Biochemist: The target is a DUF982 domain-containing protein from Mesorhizobium: MQDAFFAVPIIVETEITGEFRALSSASEAAIFMMERWPESRGPRFQAALQACTGLLSIAEHVENARRAFLTAAKEAGLNVKSVCKGRCSIAPLS

The starting minibinder is: HNKEEIKEKLFEKMYKEVKKIIKEIRKILEKKAGGSSSAAERIAKAIIKSITISLLKEMFYTVNNV

Backbone model:
């Protein structure tokens, strides 16, 4: 069975303040959800976990899993970073 | 007819069980691999990853067939 890799890795802060993990694939995201997720999971946790577990997916399913993970993570209060090659999002200039 | 609620309840129960199983397997494999070699640690990590994904697939298969 083939792992599904994100186009852009997810950078998420763990339960340890200042510690970040780079999640490059759906399987890494699923493992993070099982081992490092906060106690208050939120209503989108189940759907996100299922999306990440569906490793039979085409590229479109991989991006859906990435989006579902990010939405669930933000809902659970996890700090996630938008990481892009160049300018994927408009960040404030200092 | 309230299948969404039943699936959610089953998910919660199975998720907790899978989480416990993974935690126990991790303890056993880390104890065996700890302080041994980097090859043993890589093997233990691969086993934990494989078991975790297999348990999750079985969980969602079960949840979706309620």
């Amino acid at each position: 069975m083939q792992d599904a890799f994100f186009a852009v890795p997810i950078i998420v802060e763990t339960e340890i303040t200042g510690e970040f993990r780079a999640l490059s694939s759906a399987s890494e995201a699923a493992i993070f959800m099982m081992e490092r997720w906060p106690e208050s999971r939120g209503p989108r946790f189940q759907a996100a976990l299922q999306a990440c577990t569906g490793l039979l997916s085409i590229a479109e399913h991989v991006e859906n899993a990435r989006r579902a993970f990010l939405t669930a993570a933000k809902e659970a209060g996890l700090n996630v970073k938008s990481v892009c090659k160049g300018r994927c999002s408009i960040a404030p200039l200092s | 007819h309230n299948k969404e609620e039943i699936k959610e309840k089953l998910f919660e129960k199975m998720y907790k069980e899978v989480k416990k199983i993974i935690k126990e397997i991790r303890k056993i494999l880390e104890k065996k691999a700890g302080g041994s070699s980097s090859a043993a640690e890589r093997i233990a990590k691969a086993i934990i990853k494989s078991i975790t994904i297999s348990l999750l697939k079985e969980m969602f298969y079960t949840v979706n067939n309620v």

All structures and binding effects here are computational predictions, with no experimental measurements behind them.

The first round is R26Q/L56K/M59R. Binder Arg26 forms a salt bridge with target Glu35, Leu56 rests against target Met34, Leu49 and Thr53, and Met59 grazes Leu49. Do these replacements improve recognition?

Structural biologist: No, predicted recognition is far worse, and no reliable pose emerges. A charged lysine probably suits leucine's largely hydrophobic site poorly, though the other replacements may contribute.

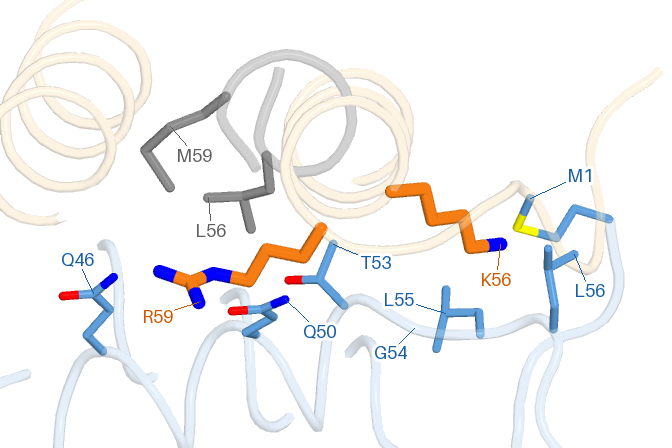
L56K/M59R overlaid on the earlier pose near target Gln46, Gln50 and Thr53, with old side chains gray, new ones orange and target residues blue. Here and below, any dashes link polar atoms that lie close in one sampled model; a bond that most other predictions lack is treated as absent in the text.

Biochemist: F11S/R26Y/F60L changes that arginine and two binder rings: Phe11, against target Phe45, Gln46 and Leu49, and Phe60, against target Leu49, Gln50 and Thr53. Is it predicted to strengthen or weaken binding?

Structural biologist: It is predicted to weaken it. The pose is too uncertain to read, but shrinking both rings plausibly removes packing around target Leu49.

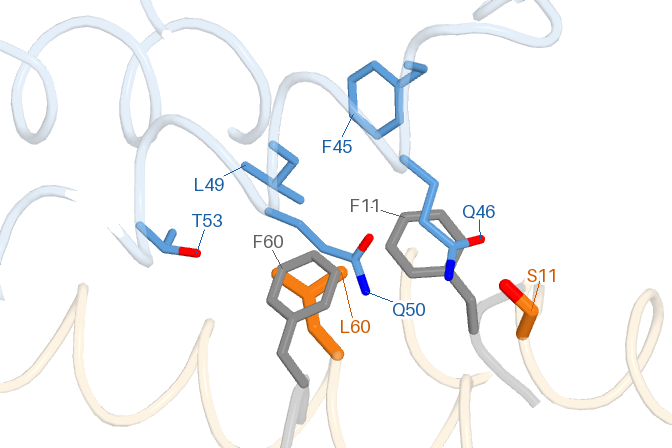
F11S/F60L with target Phe45, Gln46, Leu49 and Gln50.

Biochemist: Binder Glu8 only brushes target Gln46. Would dropping E8D mean missing a better binder?

Structural biologist: No, predicted binding is about the same. Aspartate keeps the charge and the glancing contact, so its shorter reach apparently matters little.

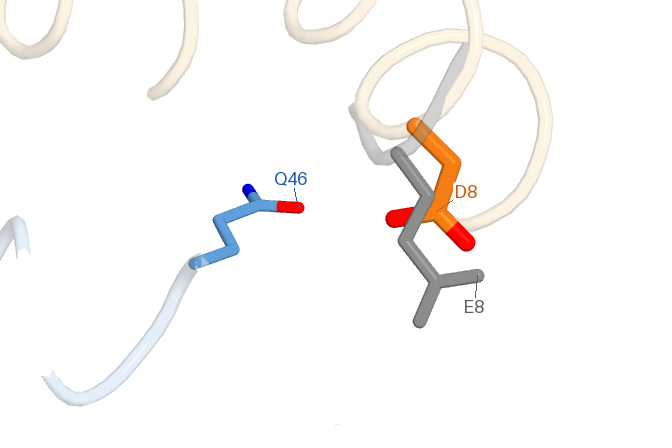
E8D beside target Gln46.

Biochemist: R26Y/I48V/N64E replaces the bridging arginine, plus binder Ile48 and Asn64, which graze target Glu35 and Gln50 respectively. Does recognition improve?

Structural biologist: No, predicted recognition is essentially unaffected. Binder Glu64 hydrogen-bonds to Gln50 and Val48 still grazes Glu35, but the salt bridge and binder Ile22's packing disappear. Gains and losses may cancel.

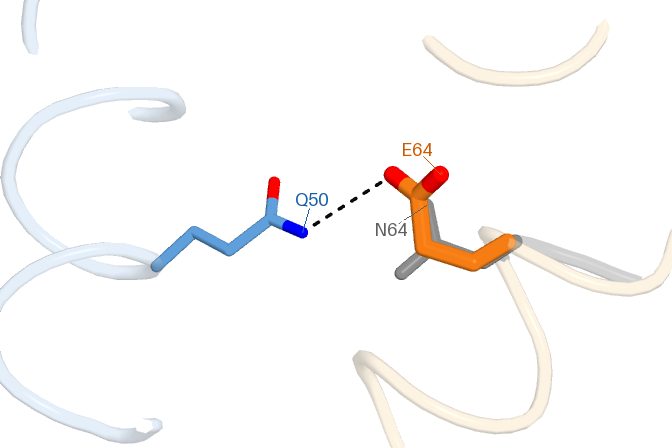
N64E beside target Gln50.

Biochemist: Still on the starting design, take Y15F/I48F/T62I. Binder Tyr15 lies against target Met34, Arg41 and Phe45, Ile48 skims Glu35, and Thr62 has no stable contact. Stronger or weaker?

Structural biologist: Predicted to be stronger, so this becomes the best design so far. Phe15 keeps those partners and adds target Leu49, Phe48 packs against Glu35, and Ile62 remains unengaged. Broader nonpolar contact may explain the gain, but no replacement is isolated.

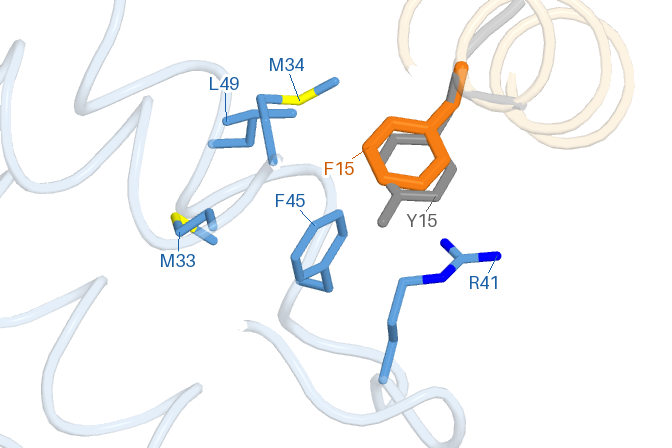
Y15F among target Met34, Arg41, Phe45 and Leu49.

Biochemist: On that design, K7E/F48L/V63I changes the ring against Glu35, binder Lys7, which lacks a lasting contact, and Val63, which brushes target Gln46. Would I miss a better binder by skipping it?

Structural biologist: No, predicted binding declines. Glu7 and Ile63 only graze Gln46, Leu48 loses Glu35, and binder Ile22 loses target Met34. Leucine may lack the ring's reach.

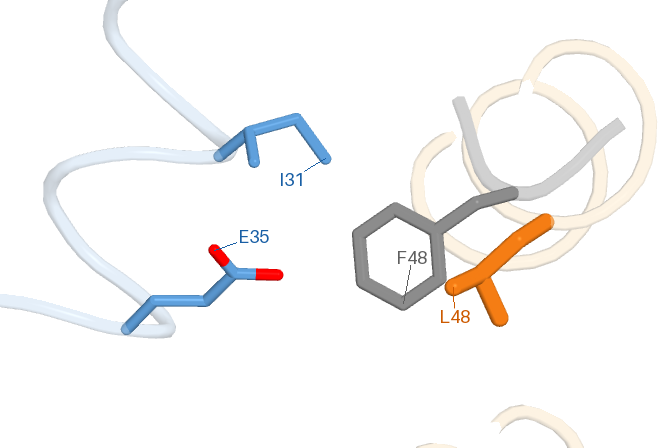
F48L near target Ile31 and Glu35.

Biochemist: E8V/F11M/F48R alters the binder's peripheral Glu8 and its rings against target Phe45 and Glu35. Does it confer improved recognition?

Structural biologist: No, modelled recognition worsens. Met11 retains only target Gln46, which Val8 grazes. Arg48 pairs with Glu35, but binder Arg26 stops doing so. Trading salt bridges probably cannot repay the lost aromatic packing.

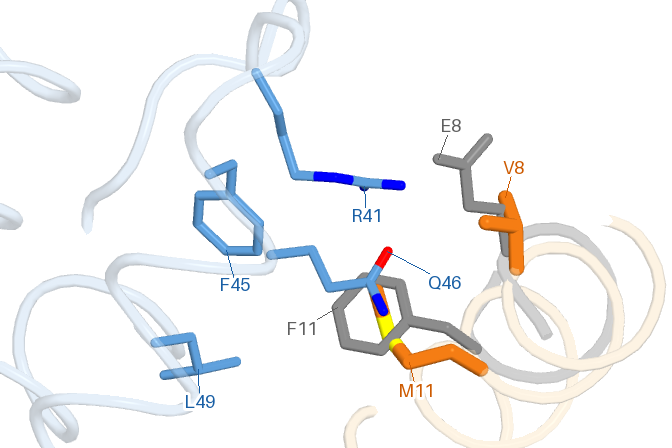
E8V/F11M near target Phe45, Gln46 and Leu49.

Biochemist: Binder Ser50 skims target Met1, Thr52 skims target Ile31 and Met34, and Leu56 sits on Met34, Leu49 and Thr53. Does S50V/T52F/L56N strengthen or weaken binding?

Structural biologist: It is predicted to weaken it. Phe52 packs broadly, and Asn56 hydrogen-bonds to target Thr53 and the Gln50 backbone, but gives up Met34 and Leu49. Binder Phe48 also loses Glu35. The polar bonds seem a poor substitute for leucine's hydrophobic fit.

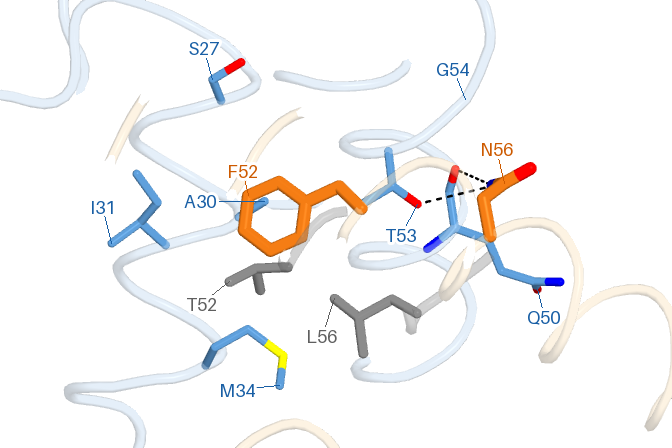
T52F/L56N near target Ile31, Met34, Gln50 and Thr53, with the old binder overlaid on the new pose.

Biochemist: F11N/S50W/L56Y changes that serine and two binder residues packed against target Leu49. If I drop it, do I lose a better binder?

Structural biologist: No, predicted binding falls sharply, leaving no trustworthy pose. Asparagine may forfeit the ring's packing, while tyrosine may be too large or polar for leucine's place.

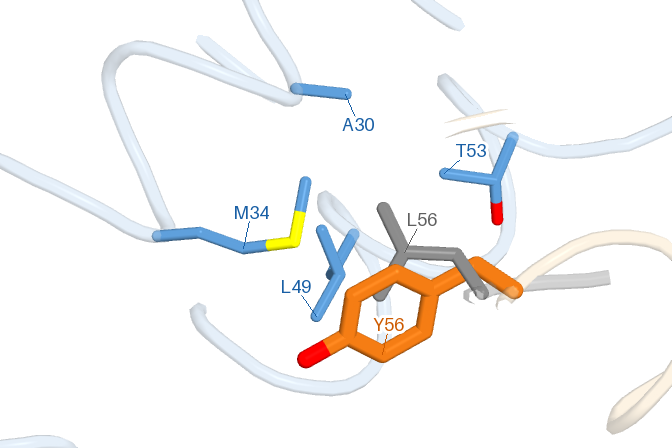
L56Y with target Ala30, Met34, Leu49 and Thr53.

Biochemist: In the best design so far, binder Lys57 leans on target Leu55. Does K57Q improve recognition?

Structural biologist: Yes, predicted recognition improves, and it carries forward. Gln57 packs against target Thr53 and hydrogen-bonds to its backbone. This lone replacement earns the credit, probably because a neutral amide can settle there without the cost of burying a charge.

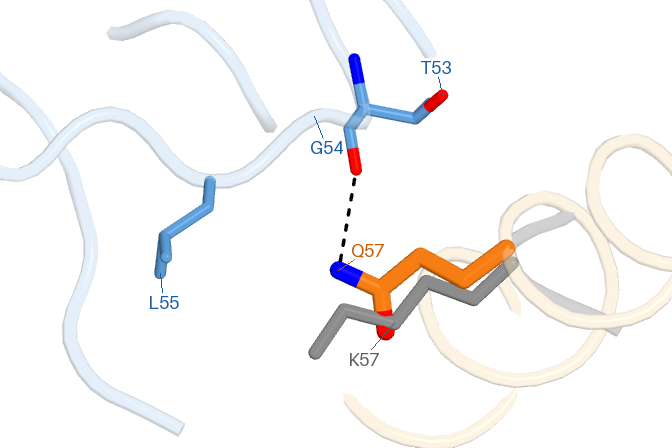
K57Q beside target Thr53, Gly54 and Leu55.

Biochemist: F11I/K19I/F60Y replaces binder Lys19, now against target Met34, and two rings touching target Leu49. Which way does binding move?

Structural biologist: It is predicted to weaken. Tyr60 keeps its packing and adds hydrogen bonds to target Gln46, but Ile11 loses Phe45 and Leu49. Binder positions 18, 19 and 22 loosen from Met34, and binder Glu12 loses its salt bridge. The lost packing likely outweighs the new bonds.

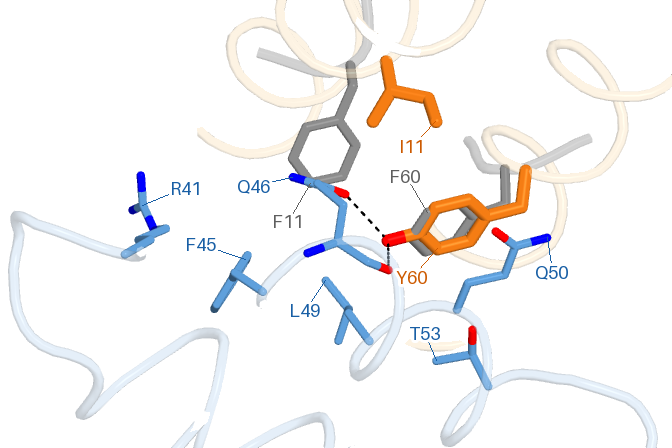
F11I/F60Y with target Phe45, Gln46, Leu49 and Gln50.

Biochemist: Binder Glu12 pairs with target Arg41, Phe15 spans Met34, Arg41, Phe45 and Leu49, and Lys19 touches Met34. Would omitting E12R/F15I/K19L cost me a better binder?

Structural biologist: No, it is expected to bind about the same. Arg12 disengages, while Ile15 and Leu19 pack only against Met34. The contacts don't explain why those losses are tolerated.

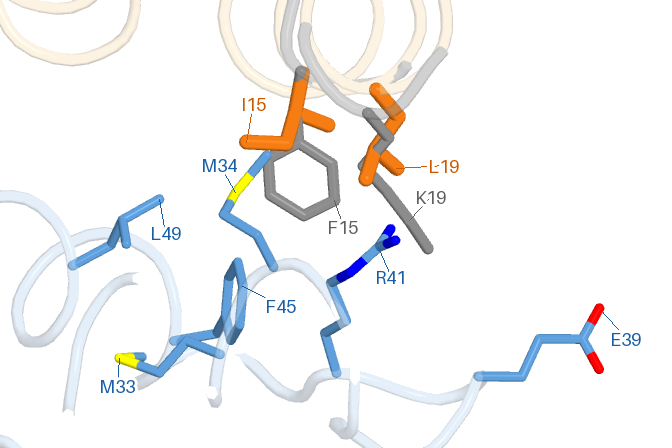
F15I/K19L near target Met34, Arg41, Phe45 and Leu49.

Biochemist: R26T/L56Y/M59Q revisits the binder's arginine bridging Glu35, its leucine against Leu49 and its methionine grazing that residue. Is recognition improved?

Structural biologist: No, computed recognition is far worse, with no dependable pose. Both variants containing Tyr56 fare this way, suggesting crowding, although neither isolates it.

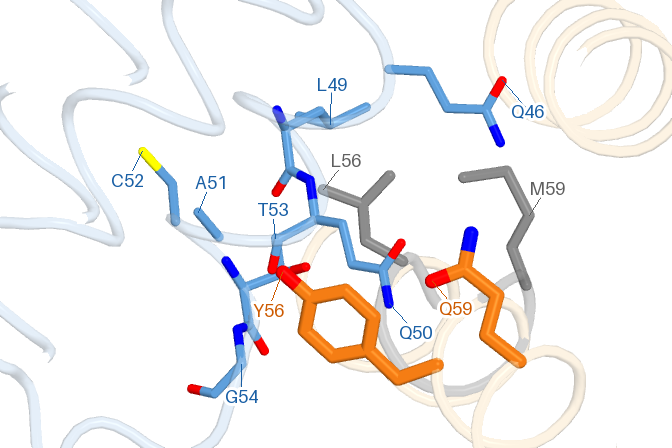
L56Y/M59Q overlaid on the earlier pose near target Leu49, Gln50 and Thr53.

Biochemist: F15Y/I25T/K49I changes the binder's ring against target Met34, its noncontacting Ile25, and its Lys49, which pairs with target Asp3 and touches Ser27 and Ile31. Stronger or weaker?

Structural biologist: Neither; predicted binding stays about the same. Tyr15 loses target Leu49, Thr25 remains unengaged, and Ile49 keeps only Ile31. This hints that the Asp3 pairing is dispensable and that Y15F was not the main source of the earlier gain.

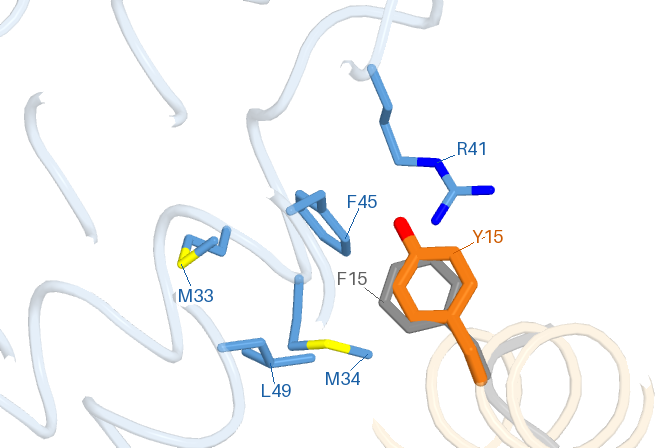
F15Y among target Met34, Arg41, Phe45 and Leu49.

Biochemist: F11V/Q57R/F60I replaces two binder rings on target Leu49 and the glutamine bonded to Thr53. Would leaving it out mean missing a better binder?

Structural biologist: No, predicted binding declines. Arg57 and Ile60 preserve their predecessors' contacts, but Val11 merely brushes Gln46, and binder Phe15 and Phe48 lose packing. Valine is probably too small to do Phe11's job.

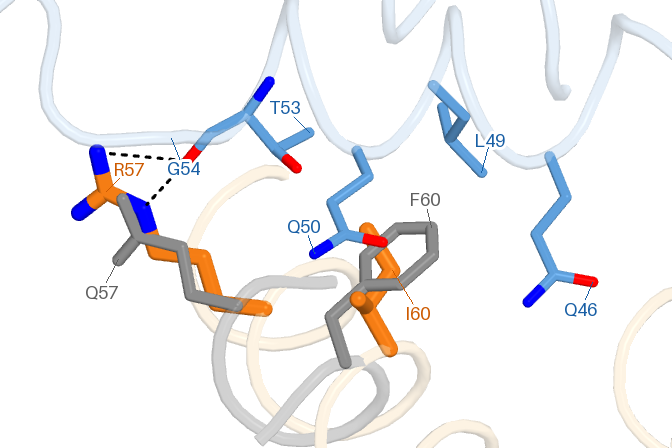
Q57R/F60I near target Leu49, Gln50 and Thr53.

Biochemist: Binder Phe11 covers target Phe45, Gln46 and Leu49, Ile22 meets Met34, and Phe48 now spans Ile31 and Glu35. Does F11Q/I22V/F48H improve recognition?

Structural biologist: No, predicted recognition worsens. Gln11 hydrogen-bonds to Gln46 and His48 to Glu35, but most of the rings' packing goes, and Val22 scarcely reaches Met34. Again, polar bonds appear unable to replace nonpolar coverage.

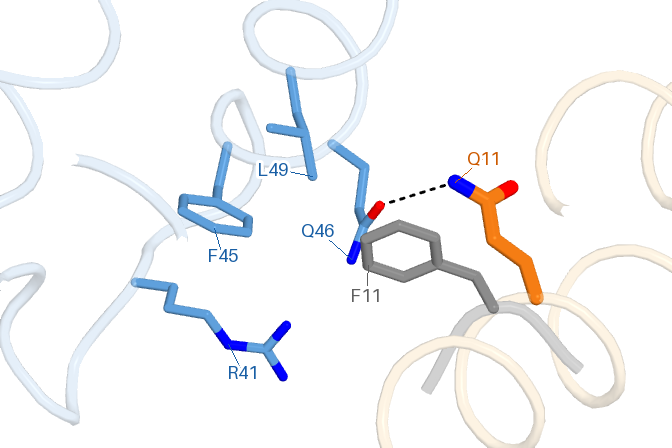
F11Q near target Phe45, Gln46 and Leu49.

Biochemist: Binder Ile22 touches target Met34, Lys45 has no persistent partner, and Ile53 rests on target Ser27. Does I22L/K45R/I53M strengthen or weaken binding?

Structural biologist: It is predicted to strengthen it, and all three are kept. Leu22 holds Met34, Arg45 remains free, and Met53 reaches target Thr53 as well as Ser27. Binder Lys49 gains a salt bridge to target Glu28. Methionine's flexible reach may help, but the contributions cannot be separated.

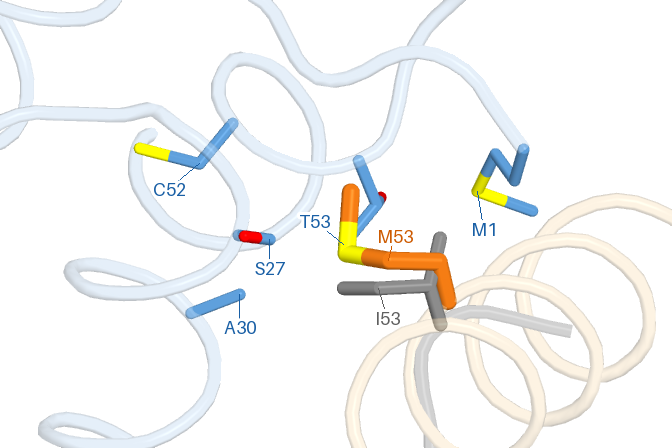
I53M near target Ser27, Ala30 and Thr53.

Biochemist: Which design is best overall?

Structural biologist: The one carrying Y15F/I22L/K45R/I48F/I53M/K57Q/T62I, with a confidently modelled interface and far better predicted binding than the start: HNKEEIKEKLFEKMFKEVKKILKEIRKILEKKAGGSSSAAERIARAIFKSITMSLLQEMFYIVNNV

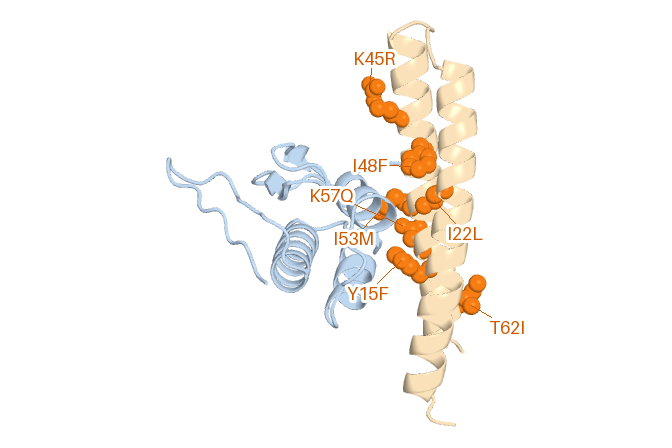
The final complex, with the target pale blue, the binder pale orange and side chains changed from the start as orange spheres.

Biochemist: What does this target want from a binder?

Structural biologist: The predictions favor hydrophobic coverage of target Met34, Phe45 and Leu49 by both binder helices. The strongest cases are binder Phe11 and Leu56: every variant replacing either fares worse, though always with accompanying changes. Phenylalanine also looks favored at binder position 48, while the case at 60 is less certain because it only changes alongside Phe11.

Elsewhere on the binder, the predictions favor glutamine at 57, bonded to the target's Thr53 backbone, and possibly leucine at 22 and methionine at 53. Position 15 appears to accept several bulky side chains, and individual salt bridges seem expendable. They argue against smaller or polar residues at 11, against charged, polar or tyrosine-sized ones at 56, and against trading hydrophobic packing for hydrogen bonds.